Mutating a nanobody against a Paenibacillus nuclease-related protein

The target is a nuclease-related domain-containing protein from Paenibacillus thiaminolyticus. All structures and outcomes here come from computer prediction and may not match real binding.

Target sequence: MEKLCLHDVRVEYEDYVAQLDFVVISNKFTCILETKKLSGNITIDQDGNFVRTLKNRYGKEYKEGIYSPITQNARHIDIIKYVLSKELKINNMPILSLVVMANPKTIINKYRCPEEIEKSIIKYDQIKVTLAKISE

Starting nanobody: DVQLVESGGGLVQPGGSLRLSCAASGDLSRFFLVGWYRQAPGKQRELVATISSGGSTFYADSVKGRFTISRDNAKNTVYLQMNSLRPEDTAVYYCNAARLRPYLAFDHYWGQGTLVTVSS

Predicted starting complex, target first:
């Protein structure tokens, strides 16, 4: 399967700038790979927000929102669609996103997460299998 | 599928306010994101504001503090309150509903647009 993988991609359009970790381009789709190195216990809520449970130095638990792939992805997709259309004359390319969890010790609770978002959250060793599955 | 019909556009003086409405023909709660885009003459369509099914909002930097998005699920309608309008806000405003697909893809449904002109 022929794929082009680009690393540390900077995409600019007018006043918008996006820095992307990896972009995989094939004849069937374009996929953004965002790597995240997070620690601790992570819960993904029904809007796809990553929420970390922390303890203060007295042992009391509190929660902190740390990342939203939906918001970031929407901005990145708009820029990539523009670039594909204007620079490469590609107008109907499916654009997808994967969140790659780089820390193998991170514990992720996905039970409240919509299935469509859950499918996009993978570990490094799942990248090739996932891209092959999307290509089918 | 959903049909989206925008209203509330028009001519307004700088500093003025407008409220845009987007009526949906189907159940808007099926769509993970609903919101507003705009396209000024000679420019690409740009995201203005979105609201998720869980109520999370996003605003473009150019409209933060001046525009407010809201949704009324009982009326199946999305609103954009635009205050302190400027000539650079002149554009056709499009309602958008986005159905979430696997791998953070979206199917987008668009209205026909409503013109907002900010001029003396």
């Amino acid at each position: 399967m022929e794929k082009l993988c680009l690393h540390d991609v900077r995409v600019e359009y007018e006043d918008y700038v996006a820095q992307l970790d990896f972009v995989v381009i094939s004849n069937k789709f374009t996929c953004i790979l965002e790597t995240k190195k997070l620690s601790g216990n992570i819960t993904i809520d029904q809007d796809g927000n990553f929420v970390r449970t922390l303890k203060n130095r007295y042992g009391k638990e509190y929660k902190e929102g740390i990342y939203s792939p939906i918001t970031q992805n929407a901005r990145h997709i708009d820029i990539i669609k523009y670039v594909l259309s204007k620079e490469l004359k590609i107008n109907n390319m499916p654009i997808l996103s994967l969140v790659v969890m780089a820390n193998p010790k991170t514990i992720i609770n996905k039970y409240r997460c919509p299935e469509e978002i859950e499918k996009s959250i993978i570990k490094y060793d799942q990248i090739k299998v996932t891209l092959a599955k999307i290509s089918e | 599928d959903v049909q989206l019909v925008e209203s509330g556009g028009g001519l307004v003086q700088p500093g003025g306010s407008l409220r845009l409405s987007c009526a949906a023909s189907g159940d808007l709660s099926r769509f993970f994101l609903v919101g507003w885009y705009r396209q000024a003459p000679g420019k690409q369509r740009e995201l203005v504001a979105t609201i998720s099914s869980g109520g999370s909002t996003f605003y473009a930097d150019s409209v933060k503090g001046r525009f407010t998005i809201s949704r009324d699920n009982a009326k199946n309608t999305v609103y954009l309150q635009m205050n302190s309008l400027r000539p650079e806000d002149t554009a056709v405003y499009y309602c958008n509903a986005a159905r979430l697909r696997p791998y953070l893809a979206f199917d987008h449904y668009w209205g026909q647009g409503t013109l907002v002109t900010v001029s003396s």

Numbering runs sequentially along each chain, without an antibody scheme. The binder's CDR2 loop hydrogen-bonds to target Asp47, CDR1 rests against target Ile70, and CDR3 lies across the target's Ser97 strand and Glu116 helix. Each variant is compared with the best design so far, called the reference.

Do L33T and S52N make this binder stickier to the target? Leu33 rests on target Ile70, and Ser52 hydrogen-bonds to target Asp47.

Result: No, it is predicted to be less sticky, with no reliable pose. A shorter side chain at 33 or a longer one at 52 may spoil the fit.

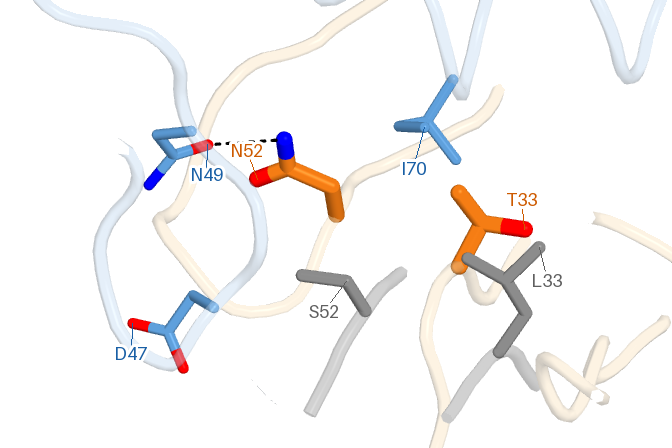
S52N and L33T near target Asp47, Asn49 and Ile70, with old side chains gray, new ones orange and target residues blue. In every panel, a dashed line is a polar contact in that particular model; the discussion ignores those that don't recur across predictions.

Does S56H strengthen the binder's hold? Ser56 in CDR2 also hydrogen-bonds to target Asp47.

Result: No, predicted binding gets weaker, and the pose is uncertain. A histidine ring may fit poorly where a small hydroxyl serves.

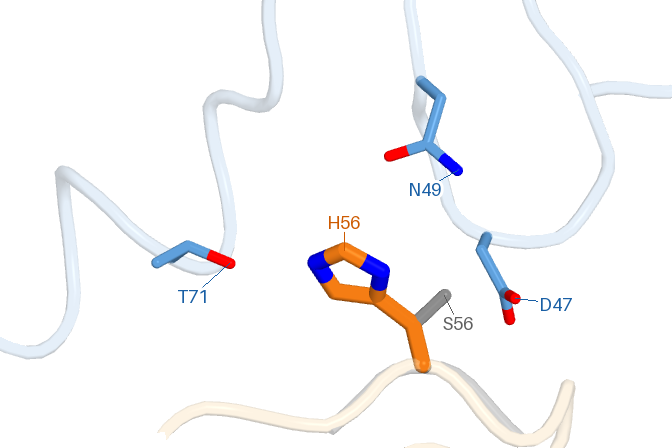
S56H laid onto the reference pose, near target Asp47, Asn49 and Thr71.

How would S53N, G54Y, P102K and Y103F change engagement with the target? Ser53 grazes target Asp47, which Gly54's backbone hydrogen-bonds. Pro102 meets target Glu116. Tyr103 lies against target Leu96, Leu98, Lys119 and Ile134, and pairs backbones with target Ser97 and Glu116.

Result: They weaken predicted engagement. No dependable pose emerges to show which mutation is responsible.

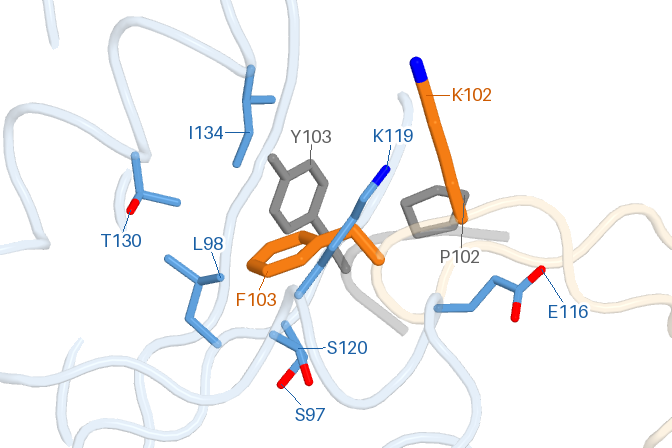
Y103F and P102K laid onto the reference pose, near target Ser97, Glu116 and Lys119.

Does F106Y make the binder stickier? Phe106 in CDR3 leans on target Ile70.

Result: No, it is predicted to be about equally sticky, and the starting design remains the reference. Tyr106 meets target Ile77 instead, apparently trading one hydrophobic contact for another.

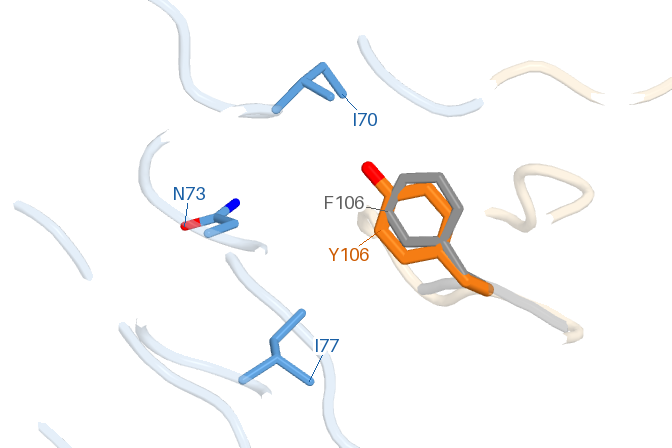
F106Y near target Ile70, Asn73 and Ile77.

Do S53R and L104G strengthen the hold? Ser53 skims target Asp47, while Leu104 sits against target Ser97, Ile117 and Ser120.

Result: Yes, predicted binding strengthens greatly, and this becomes the reference. Arg53 forms salt bridges with target Asp47 and Glu116. Gly104 pairs backbones with target Ser97 and hydrogen-bonds to target Ser120. Positive charge plausibly suits the acidic patch, and glycine may let CDR3 settle closer, but their contributions cannot be separated.

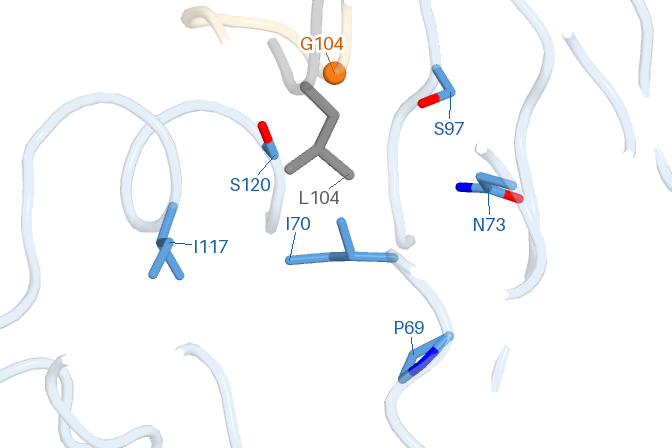
L104G near target Ile70, Ser97, Ile117 and Ser120.

How would L100Y change engagement? Leu100 in CDR3 nestles against target Ile70, Glu116 and Ile117.

Result: It sharply weakens predicted engagement. Tyr100 keeps those partners and adds a hydrogen bond to target Ser120, so the contacts do not explain the loss. The ring may be too bulky.

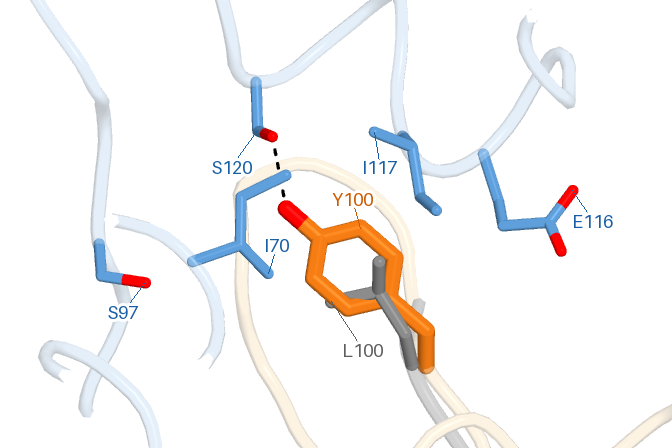
L100Y near target Ile70, Glu116, Ile117 and Ser120.

Does G104N make the binder stickier? Gly104's backbone hydrogen-bonds to target Ser97 and Ser120.

Result: No, it is predicted to be much less sticky. Asn104 hydrogen-bonds to target Ser97 and the backbone of target Ile70, but the backbone pairing with Ser97 disappears, and binder Phe106 leaves target Ile77. A side chain here probably props the loop away from the strand.

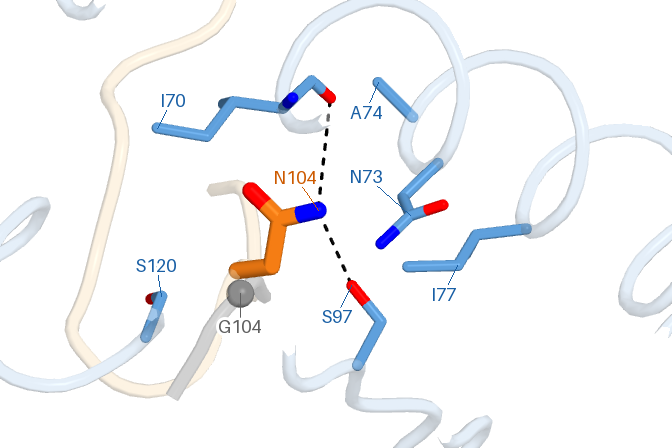
G104N near target Ile70, Ser97 and Ser120.

Do F32T, G54K, F58W and P102Y strengthen the hold? Phe32 touches target Ile70, Gly54 brushes target Asp47 and Asn49, Phe58 rests on target Arg75, and Pro102 meets target Glu116 and Lys119.

Result: No, predicted binding gets far weaker, without a trustworthy pose. Losing the ring at 32, proline's rigidity or space at 54 and 58 could each contribute.

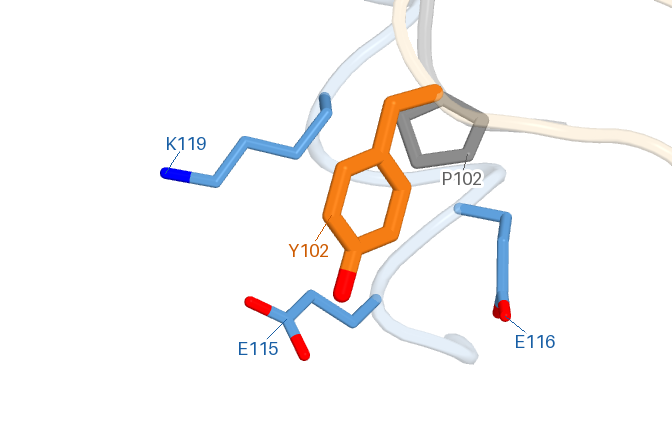
P102Y near target Glu115, Glu116 and Lys119.

How would R53S, P102S, G104L and F106L change engagement? Arg53 forms salt bridges with target Asp47 and Glu116, Pro102 touches target Glu116 and Lys119, Gly104 bonds to target Ser97 and Ser120, and Phe106 covers target Ala74 and Ile77.

Result: They greatly weaken predicted engagement, leaving the pose unresolved. Undoing both earlier accepted mutations is a likely cause, though the other changes may add to it.

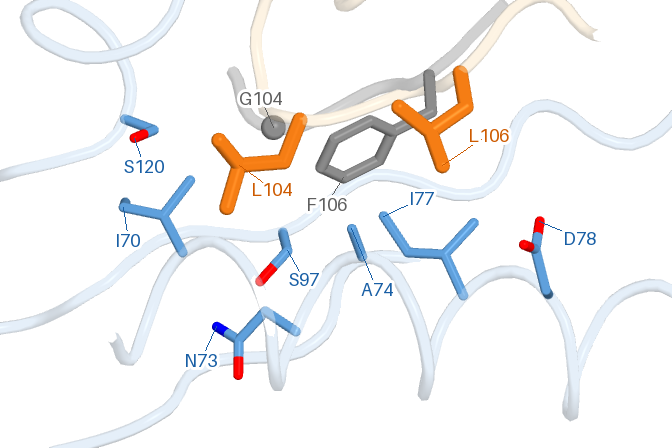
G104L and F106L near target Ala74, Ile77, Ser97 and Ser120.

Do L100H, Y103Q, A105Y and F106V make the binder stickier? Leu100 contacts target Ile70, Glu116 and Ile117. Tyr103 pairs with target Ser97 and lies against target Leu98, Lys119, Thr130 and Ile134. Ala105 grazes target Ile95 and Leu96, and Phe106 covers target Ala74 and Ile77.

Result: No, it is predicted to be far less sticky, with no convincing pose. CDR3 may lose too much of its hydrophobic fit.

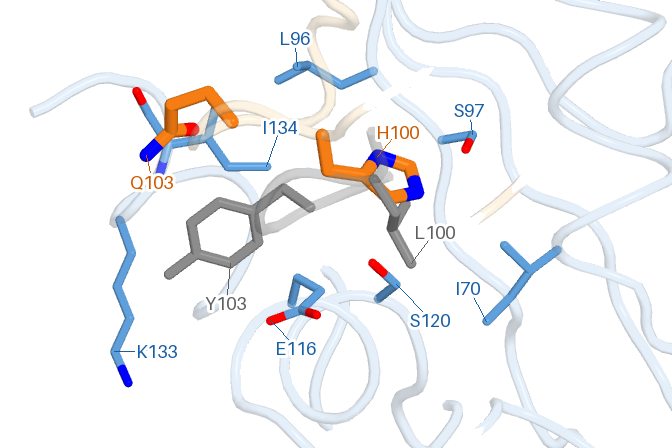
Y103Q and L100H laid onto the reference pose, near target Ile70, Ser97, Glu116 and Ile134.

Do L33E, A105I, F106N and H108N strengthen the hold? Leu33 touches target Thr71, and Phe106 target Ala74 and Ile77. Ala105 skims target Ile95 and Leu96, and His108 target Asp78 and Lys81.

Result: No, predicted binding gets much weaker, and placement is uncertain. Polar side chains at 33 and 106 may be costly to bury.

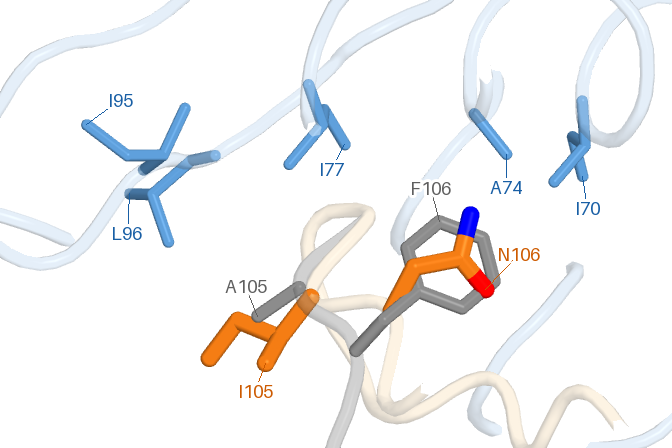
F106N and A105I near target Ala74, Ile77, Ile95 and Leu96.

How would T50Q change engagement? Thr50 in CDR2 has no consistent contact with the target.

Result: It strengthens predicted engagement and is carried forward. Gln50 just reaches target Arg75, and binder Phe32 gains contact with target Thr71. These small changes explain little, so the benefit may be indirect.

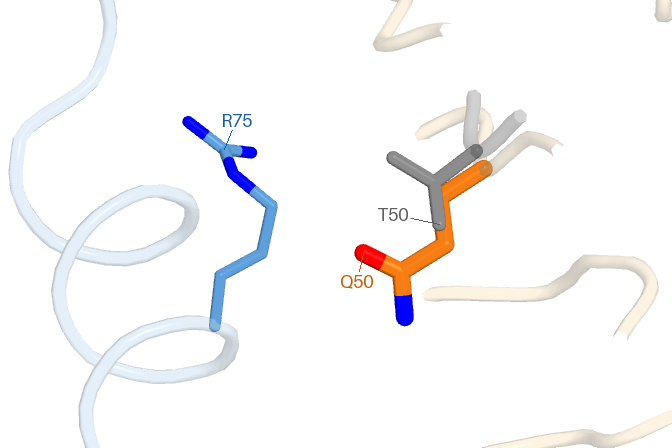
T50Q near target Arg75.

Do R53H, G54H, L100H and A105Y make the binder stickier? Arg53 forms a salt bridge with target Asp47 and bonds to target Gln46's backbone. Gly54 brushes target Asp47 and Asn49, Leu100 contacts target Ile70, Glu116 and Ile117, and Ala105 skims target Ile95 and Leu96.

Result: No, it is predicted to be much less sticky. His53, His54 and His100 hydrogen-bond to target Asp47's backbone, Asn49 and Ser120 respectively, and Tyr105 meets target Leu96. The salt bridge vanishes, however, and mostly neutral histidine may be a poor substitute for arginine.

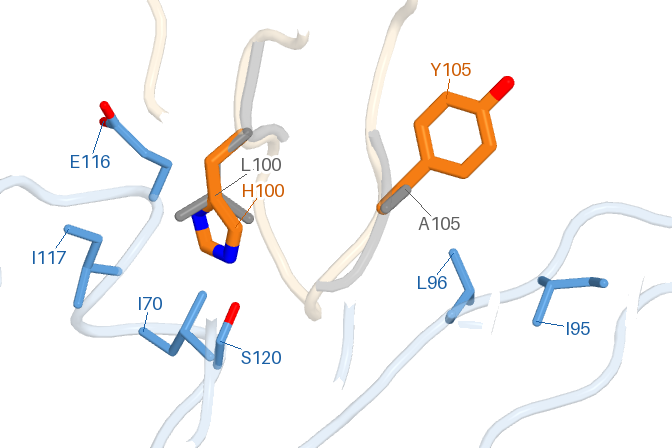
L100H and A105Y near target Ile70, Leu96, Ile117 and Ser120.

Do Q50T, R53S, P102S and H108N strengthen the hold? Gln50 grazes target Arg75, Arg53 holds target Gln46 and Asp47, Pro102 meets target Glu116 and Lys119, and His108 brushes target Asp78 and Lys81.

Result: No, predicted binding gets far weaker. Ser53 only skims target Asp47, Thr50 loses target Arg75, Ser102 loses target Glu116, and Asn108 loses target Asp78. The missing salt bridge is again a suspect, alongside the removal of Gln50.

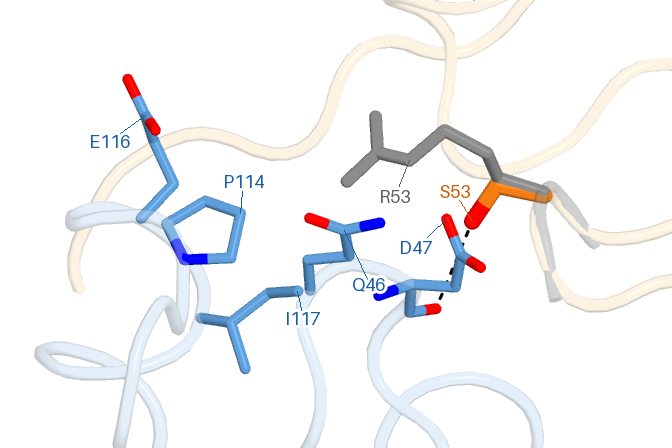
R53S near target Gln46, Asp47 and Glu116.

How would F32Y, T57Y, F58N and A105F change engagement? Phe32 rests on target Ile70 and Thr71, Thr57 has no lasting contact, Phe58 leans on target Arg75, and Ala105 grazes target Ile95 and Leu96.

Result: They strengthen predicted engagement, giving a new reference. Tyr32 keeps its packing and hydrogen-bonds to target Ser68 and Thr71. Tyr57's backbone and Asn58 bond to target Tyr67, Asn58 also bonds to target Thr71's backbone, and Phe105 settles on target Leu96. Polar groups seem to suit the Tyr67 to Thr71 stretch, though no mutation earns the credit alone.

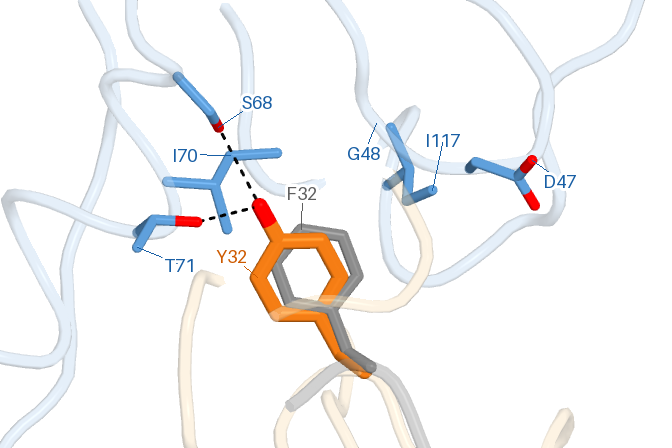
F32Y near target Ser68, Ile70 and Thr71.

Do Y32L and Y57E make the binder stickier? Tyr32 lies against target Ile70 and bonds to target Ser68 and Thr71, while Tyr57's backbone bonds to target Tyr67.

Result: No, it is predicted to be far less sticky. Leu32 only brushes target Asp47 and Ile70, Glu57 makes no stable contact, and binder Ser56 loses target Thr71. The surrounding hydrogen-bond network appears to loosen.

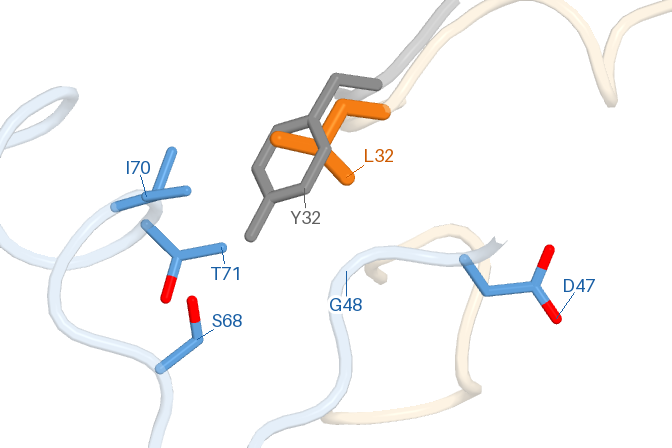
Y32L near target Asp47, Ser68, Ile70 and Thr71.

The best design overall carries F32Y, T50Q, S53R, T57Y, F58N, L104G and A105F. It is predicted to bind far better than the start, with a confidently modelled interface.

Final nanobody: DVQLVESGGGLVQPGGSLRLSCAASGDLSRFYLVGWYRQAPGKQRELVAQISRGGSYNYADSVKGRFTISRDNAKNTVYLQMNSLRPEDTAVYYCNAARLRPYGFFDHYWGQGTLVTVSS

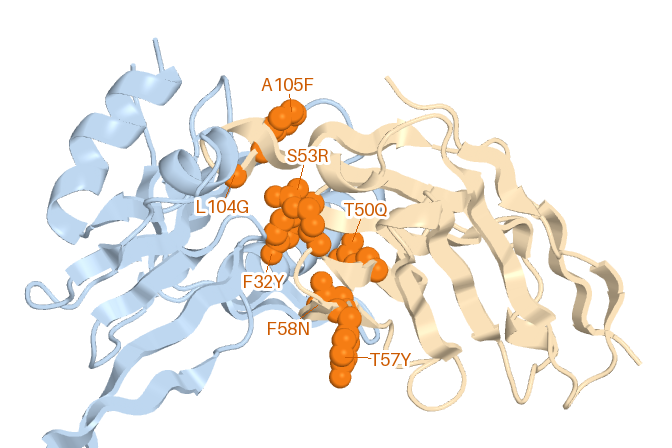
The final complex, with the target pale blue, the binder pale orange and side chains that differ from the start as orange spheres.

What does this target want from a binder? The predictions favor glycine at binder position 104, letting CDR3 pair with target Ser97. Around it they favor hydrophobic support: Leu100 against target Ile117, Pro102 against target Glu116 and Lys119, Tyr103 against target Leu98 and Ile134, Phe105 on target Leu96, and an aromatic ring at 106 on target Ile77. They also favor positive Arg53 facing target Asp47, glutamine at 50, and hydrogen bonds from binder Tyr32, Ser56, Tyr57 and Asn58 to target Tyr67, Ser68 and Thr71. Framework residues Tyr37, Gln44 and Glu46 add bonds to target Asp78, Tyr82 and Tyr16.

Single mutations argue against histidine at 56, tyrosine at 100 and asparagine at 104. Grouped mutations suggest, less firmly, avoiding the loss of Arg53, Pro102 or the rings at 32, 103 and 106. In these predictions, an added hydrogen bond does not by itself ensure a better design.